User: The site on this nuclear transport factor 2 family protein from Nocardioides mixes valines and a phenylalanine with arginines and glutamates. How can a nanobody cover the nonpolar surface while accommodating the charges beside it?

The target is: MGQQAEIERRVARLYAEYARAVDDGDLVALRAMVADDVVITRGGETFPGVEEFMAVYQGVVDAGVPCQHAVTGLLVDATPGGGLRVRAYFRALFFDATGTRLVVGRYDDDLVEVDGHLRFAHKRNLVERVVALPASSI

The starting nanobody is: EVQLVESGGGLVQPGGSLRLSCTASGMLFYIEAMGWYRQAPGNQRELAATIDRDDSTNYADSVKGRFTISRDKNTVYLQMNSLKPEDTAVYYCHLEFYDEIGTLKDYWGQGTQVTVSS

Backbone model:
Amino acid sequence: MGQQAEIERRVARLYAEYARAVDDGDLVALRAMVADDVVITRGGETFPGVEEFMAVYQGVVDAGVPCQHAVTGLLVDATPGGGLRVRAYFRALFFDATGTRLVVGRYDDDLVEVDGHLRFAHKRNLVERVVALPASSI
Amino acid sequence: EVQLVESGGGLVQPGGSLRLSCTASGMLFYIEAMGWYRQAPGNQRELAATIDRDDSTNYADSVKGRFTISRDKNTVYLQMNSLKPEDTAVYYCHLEFYDEIGTLKDYWGQGTQVTVSS
Repeated sequence: MGQQAEIERRVARLYAEYARAVDDGDLVALRAMVADDVVITRGGETFPGVEEFMAVYQGVVDAGVPCQHAVTGLLVDATPGGGLRVRAYFRALFFDATGTRLVVGRYDDDLVEVDGHLRFAHKRNLVERVVALPASSI
Repeated sequence: EVQLVESGGGLVQPGGSLRLSCTASGMLFYIEAMGWYRQAPGNQRELAATIDRDDSTNYADSVKGRFTISRDKNTVYLQMNSLKPEDTAVYYCHLEFYDEIGTLKDYWGQGTQVTVSS
């Protein structure tokens, strides 16, 4: 009970730091959040390795579109072998010059602990819907 | 990268049937729509049929009642019945999708020939 609450607090902090790092383009912070053998699943495909993981977020930075990610509804479950499975919702606003887009989806991630720090072992990003807002809307 | 693989074209007699398929693969974050456009020699590429993520369909008047579009995940199918010589064209798969940051993009297949001739 206290152990589960502590784990959930540490997970919540990781996802807050992740969202801020993505929004700020802080690739150094993002790299520090991943295990050496990290895997990322996105766009229906799975890519092993830190280089493939970091290329995703380099692409976000290179696009140069201001954004804000919100992560909610975190559920944390222990896995066999001592890791964690985390399920969450995300919403990301992208403030493009031609209009704002809202990307809605889920994370379904595996975490491991490395030297006292939680790190992504497998990040699974599922985009479920994109809502395009006209430039005259908020 | 995004790829489209088309199949199902060929030569058929008038009144015959063909079934086209197109499978999208690659970094497909949110497919908005898939469909088929066709181009006969000397003509502009024109809509034949589209289907969106909510399974809403749209057909050109010239194919209504004869063509049926359907979707299974990242694969779109065009069932073409009661084919006529005027259906002879190259049929191009078309994909609209949003990338991970919400930018709308589109891709075209390489095209598959459909020939309706006796």

Model: It starts with CDR1 against the target's strands, around Arg42 and Val127, while CDR2 meets target Arg129 and CDR3 reaches target Phe94 and Arg101. Numbering is sequential along each chain, with no antibody scheme. All structures and binding changes here are computed predictions, unconfirmed by measurement. Each design is compared with the template, meaning the best design so far.

User: What does p.Glu100Pro do in CDR3?

Model: It is expected to hurt. Binder Glu100 forms a salt bridge with target Arg42, and the proline design has no reliable pose. Proline removes the charge and restricts the backbone, either of which could unsettle this loop.

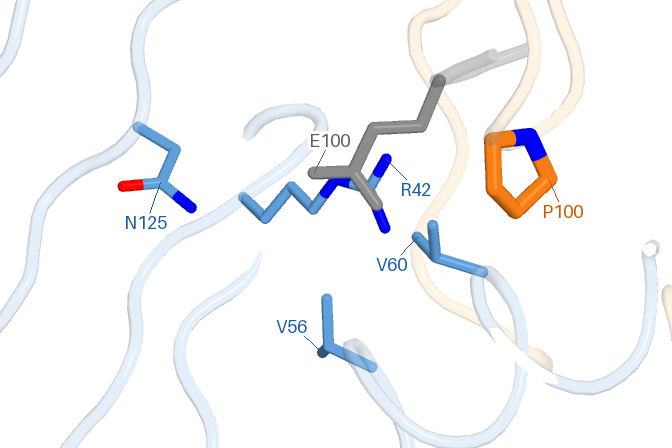
The p.Glu100Pro edit, with the old side chain gray, the new one orange, and target residues including Arg42 and Val60 blue. Only one of the repeated predictions is pictured each time, with dashes for its possible hydrogen bonds; a bond that most other predictions lack is treated as absent in the text.

User: And p.Gly102Lys, further along that loop?

Model: That is expected to hurt badly. Binder Gly102 makes a backbone hydrogen bond to target Arg101. With lysine, the complex cannot be modelled confidently; a long, positive side chain may fit poorly beside that arginine.

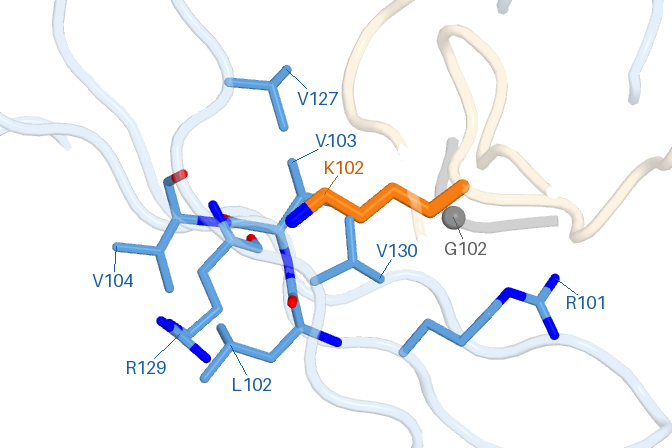
The p.Gly102Lys edit, overlaid on the template pose, near target Arg101, Val103 and Val130.

User: How about p.Tyr30Lys in CDR1?

Model: This edit is expected to hurt. Binder Tyr30 lies along the target strand from Val127 to Val130. Where lysine would sit is uncertain, but it probably cannot replace the ring's broad surface, and target Arg129 may repel it.

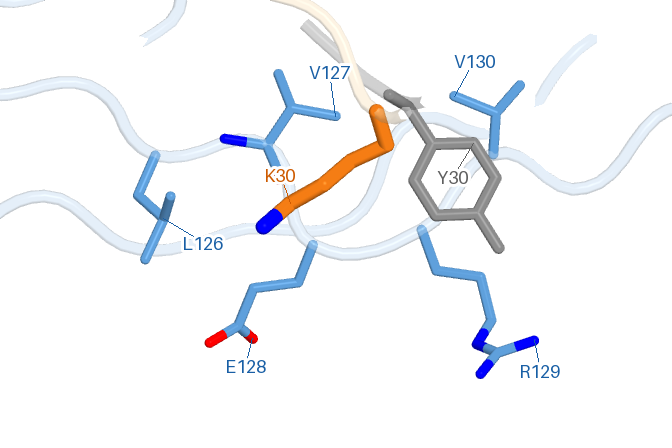
The p.Tyr30Lys edit, overlaid on the template pose, along target Leu126 to Val130.

User: What if p.Phe29Leu and p.Gly102Asp come together?

Model: The pair is expected to hurt substantially. In the template, binder Phe29 rests against target Arg42, Gly43 and Val127, while binder Gly102 hydrogen-bonds to target Arg101. No dependable pose emerges, and the effect of shrinking the CDR1 side chain cannot be separated from that of adding charge to CDR3.

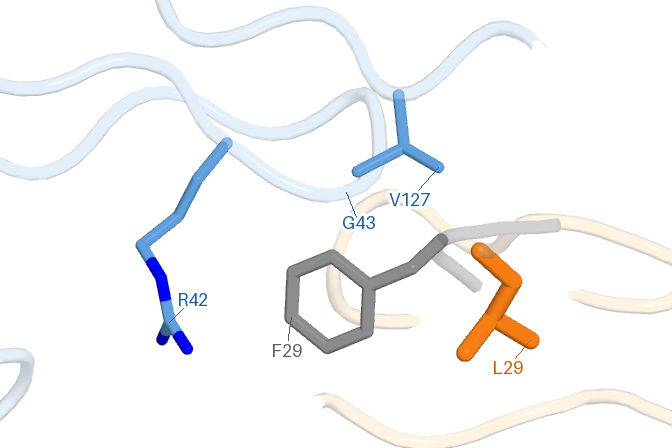
The p.Phe29Leu edit, overlaid on the template pose, beside target Arg42, Gly43 and Val127.

User: How does p.Tyr98Trp fare in CDR3?

Model: It is expected to hurt. Binder Tyr98 sits against target Val130. Tryptophan keeps the aromatic character but may be too wide, although its contacts are too uncertain to show this.

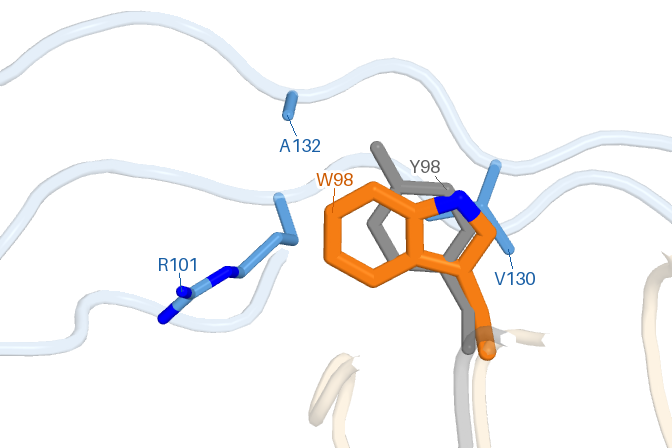
The p.Tyr98Trp edit with target Arg101, Val130 and Ala132.

User: What about p.Met27Phe in CDR1?

Model: Phenylalanine here is expected to hurt. Binder Met27 touches target Arg42 and Phe47, whereas the edited nanobody cannot be placed reliably. A rigid ring may follow this surface less readily than flexible methionine.

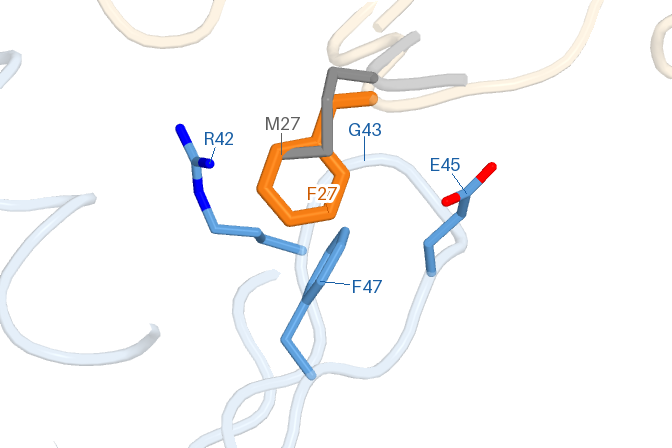
The p.Met27Phe edit, overlaid on the template pose, near target Arg42, Glu45 and Phe47.

User: Back in CDR3, what comes of p.Tyr98Met?

Model: It is expected to hurt a great deal. The binder loses the ring that covers target Val130, and no trustworthy pose shows a substitute contact. Taken with the tryptophan result, this suggests that tyrosine's particular size and shape suit the position.

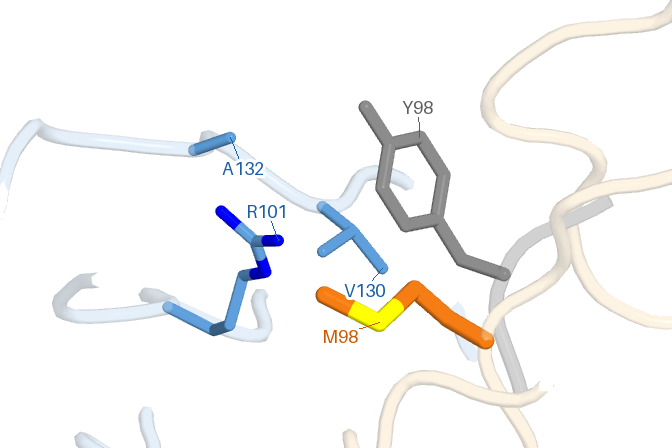
The p.Tyr98Met edit beside target Arg101, Val130 and Ala132.

User: And p.Thr103Trp in the same loop?

Model: That edit is expected to hurt. Binder Thr103 hydrogen-bonds to target Arg101. The new arrangement is unresolved, but exchanging a small hydroxyl-bearing side chain for a bulky ring plausibly disrupts that bond.

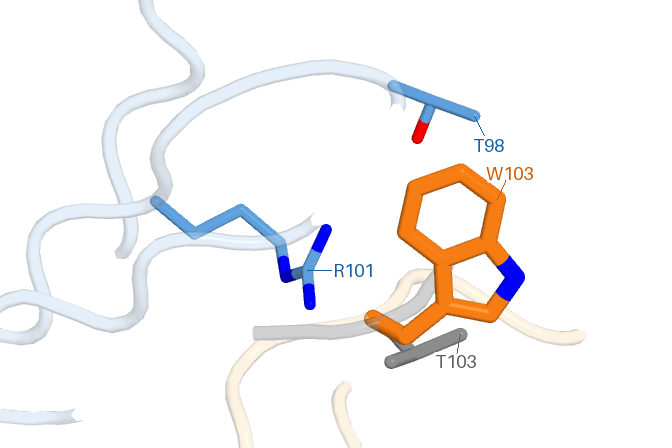
The p.Thr103Trp edit with target Thr98 and Arg101.

User: What happens with p.Met27Asp?

Model: Aspartate is expected to hurt. It could in principle pair with target Arg42, but no convincing pose supports that. Like phenylalanine, it lacks the flexible nonpolar chain that methionine lays against target Arg42 and Phe47, which may explain both results.

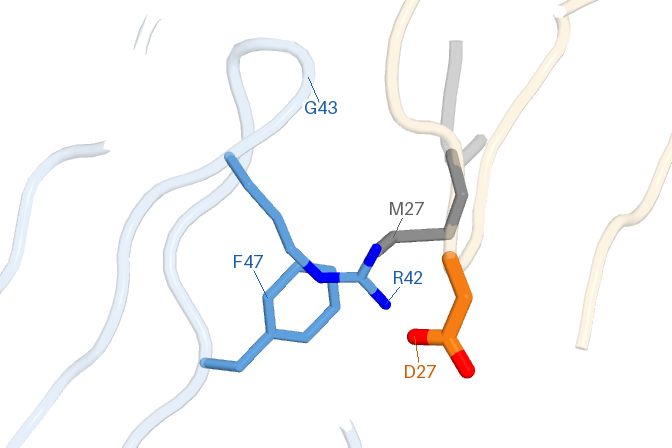
The p.Met27Asp edit near target Arg42, Gly43 and Phe47.

User: What does p.Gly102Ala do?

Model: It is expected to help, and this design becomes the template. Binder Ala102 keeps the backbone hydrogen bond to target Arg101 and adds packing against that residue and target Phe94. Elsewhere, binder Glu100 gains contact with Gly59 and Val60 on the target helix, and binder Ile101 also reaches that valine. A methyl group seems to fill a space that suits lysine poorly, and it may steady the loop too.

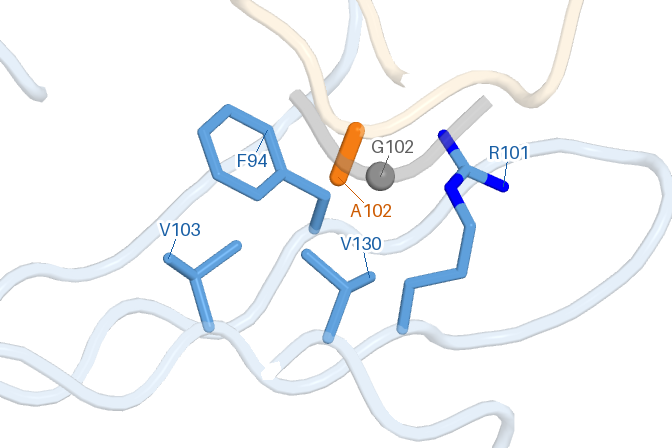
The p.Gly102Ala edit among target Phe94, Arg101, Val103 and Val130.

User: With that alanine in place, what about p.Leu28Ile in CDR1?

Model: This is expected to help, so it joins the template. Both side chains only graze target Arg42 and Gly43, so their own contacts do not explain the gain. Binder Arg53 now meets target Arg129 and framework Asn74 meets target Gly44, while binder Tyr30 loses target Val130. Branching nearer the backbone may adjust how the loop sits.

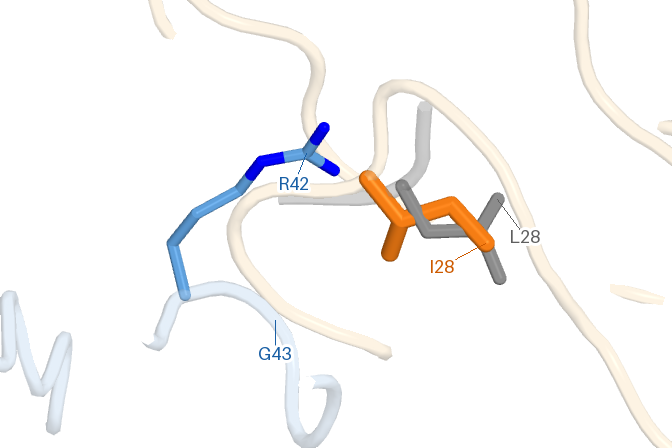
The p.Leu28Ile edit beside target Arg42 and Gly43.

User: How does p.Phe29Trp fare together with p.Arg53Gly in CDR2?

Model: Together they are expected to hurt, and neither is kept. Binder Phe29 by now touches target Arg42 and Val56; tryptophan retains these and adds target Asn125 and Val127. Glycine removes binder Arg53's packing on target Arg129, along with the closeness of their like charges. Binder Tyr30 regains target Val130, but binder Met27 and Asn74 lose target Ala55 and Gly44, respectively. The losses may outweigh the larger ring's reach, though neither edit can be blamed alone.

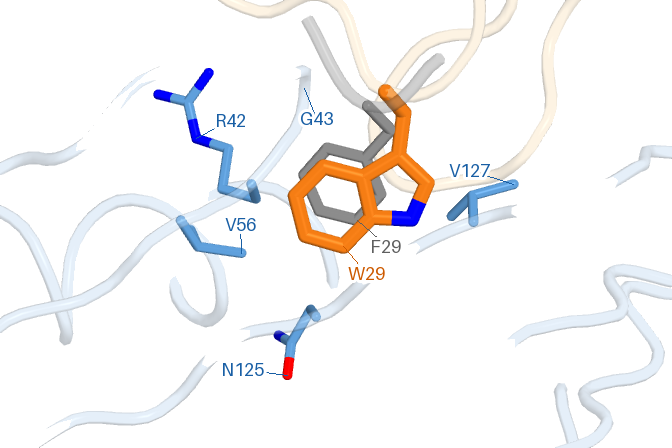
The p.Phe29Trp edit with target Arg42, Val56, Asn125 and Val127.

User: What about p.Ile28Gln with p.Thr103His?

Model: This combination is expected to hurt severely. Binder Gln28 settles against target Gly44, where isoleucine only skims the neighboring residues. Binder His103 gives up threonine's hydrogen bond to target Arg101 and scarcely reaches target Ala63.

The whole pose shifts: binder Phe29 and Phe97 meet target Gly43, and binder Asp99 forms a salt bridge with target Arg42. Meanwhile, binder Gly26 loses its backbone hydrogen bonds to target Arg42 and Glu45, and binder Met27 leaves target Ala55. The new contacts apparently fail to compensate, whichever edit drives the shift.

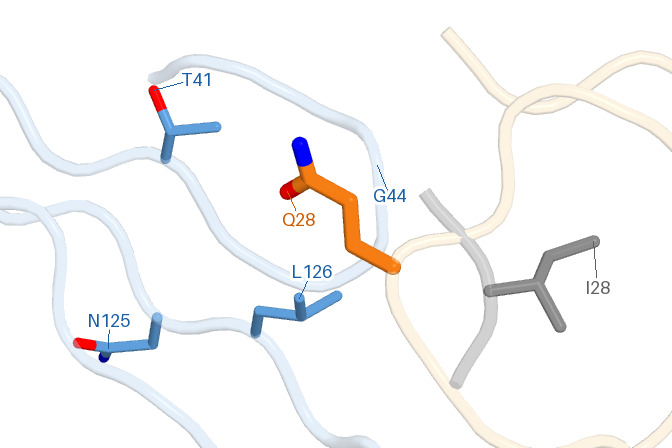
The p.Ile28Gln edit, with the template overlaid on the new pose, near target Thr41, Gly44 and Asn125.

User: And p.Phe29Leu by itself?

Model: On this template it is expected to help, and it is carried forward. Binder residue 29 trades target Arg42 and Val56 for Val103 and Val127, and binder Tyr30 recovers target Val130. Leucine's compact, branched chain plausibly fits well between the strand valines. Its earlier showing alongside p.Gly102Asp may reflect the aspartate, although the template also differs.

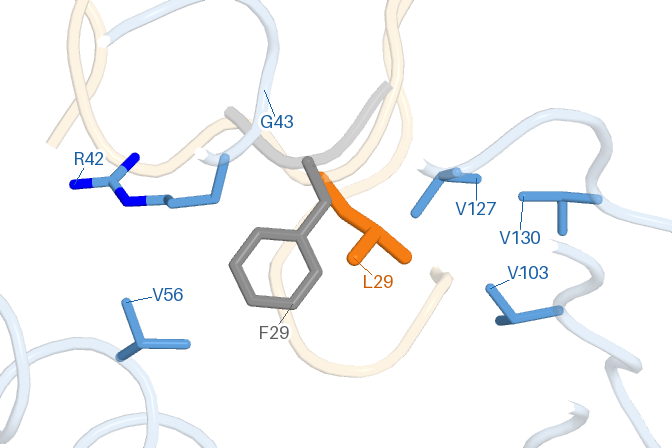
The p.Phe29Leu edit among target Arg42, Val56, Val103 and Val127.

User: What follows from p.Asp55Gly in CDR2 plus p.Glu100Ile?

Model: The two are expected to help, and both enter the template. Binder residue 55 has no consistent target contact before or after. Binder Ile100 lies against target Gly59 and Val60, as glutamate does in the preceding template. A nonpolar side chain may cover this helix patch without the cost of stripping water from a charge, but neither edit's contribution is isolated.

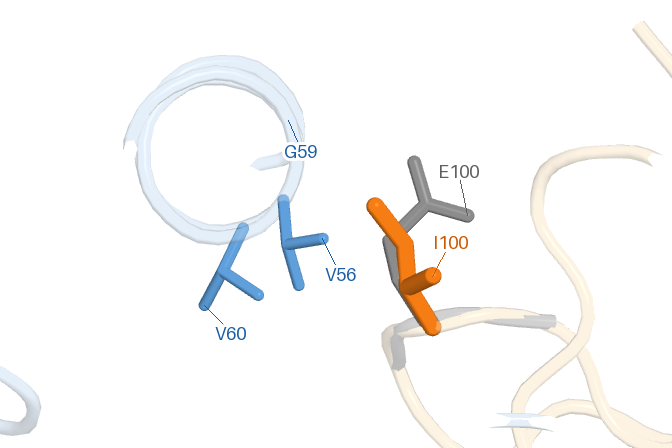
The p.Glu100Ile edit with target Val56, Gly59 and Val60.

User: How about p.Leu29Arg?

Model: Arginine is expected to hurt, so leucine stays. Binder Arg29 keeps the contacts with target Val103 and Val127 and extends to target Phe94. Placing a charge among these nonpolar groups probably costs more than the added contact returns.

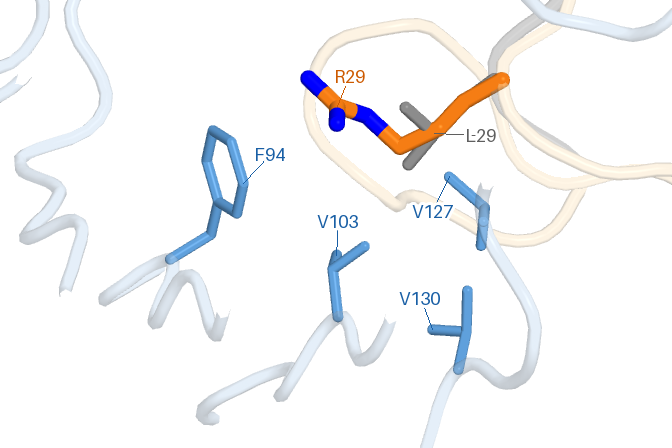
The p.Leu29Arg edit beside target Phe94, Val103 and Val127.

User: What do p.Gly26Ser in CDR1 and p.Ile100Lys do together?

Model: They are expected to hurt greatly. Binder Ser26 keeps glycine's backbone hydrogen bond to target Glu45 but loses the one to target Arg42. Binder Lys100 still touches target Gly59 but leaves Val60, which binder Ile101 picks up. Binder Met27 and Asn74 also lose target Ala55 and Gly44, respectively. Serine may disfavor a backbone shape open to glycine, and lysine may suit the nonpolar helix patch poorly; the pairing leaves their shares unknown.

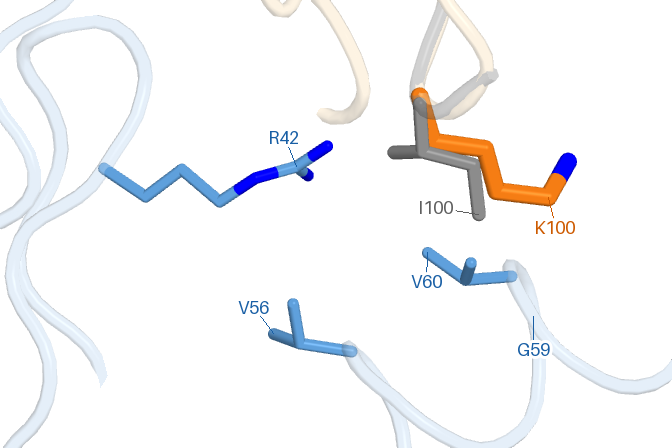
The p.Ile100Lys edit near target Arg42, Val56, Gly59 and Val60.

User: Which design comes out best overall?

Model: The one carrying p.Leu28Ile, p.Phe29Leu, p.Asp55Gly, p.Glu100Ile and p.Gly102Ala. It is predicted to be far better than the starting nanobody, and its interface is modelled with confidence.

Its sequence is: EVQLVESGGGLVQPGGSLRLSCTASGMILYIEAMGWYRQAPGNQRELAATIDRDGSTNYADSVKGRFTISRDKNTVYLQMNSLKPEDTAVYYCHLEFYDIIATLKDYWGQGTQVTVSS

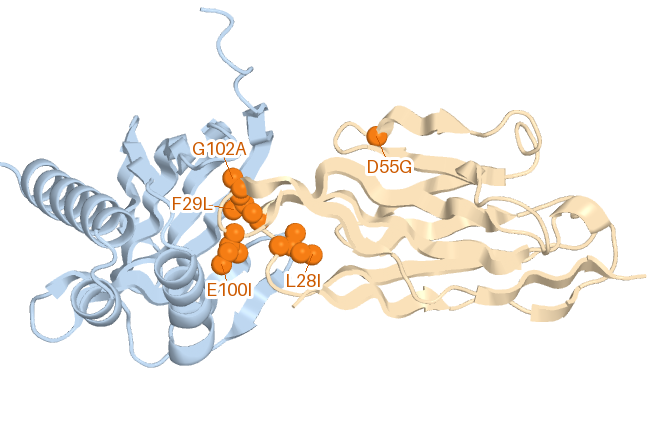
The whole final complex, with the target pale blue, the binder pale orange, and side chains that differ from the start as orange spheres.

User: What does this target want from a binder?

Model: The predictions favor modestly sized nonpolar side chains framed by hydrogen bonds. In CDR1, that means Gly26 bonding through its backbone to target Arg42 and Glu45, flexible Met27 on target Ala55 and Val56, Leu29 on target Val103 and Val127, and Tyr30 along target Val127 to Val130. Binder Ile28 seems to contribute indirectly, while binder Arg53 rests on target Arg129 and framework Asn74 engages the target's Gly43 and Gly44 loop.

In CDR3, they favor Tyr98 on target Val130, Ile100 on the target helix, and Ile101 against target Ala63, Val65 and Phe94. Small Ala102 and hydroxyl-bearing Thr103 complete a binder segment that hydrogen-bonds to target Arg101.

The predictions argue against proline at binder position 100, aspartate at 27, positive charge at 29, 30 or 102, bulky rings at 27 or 103, and tryptophan or methionine at 98. Extra contacts appear useful only when their chemistry matches the surface and the surrounding hydrogen bonds survive.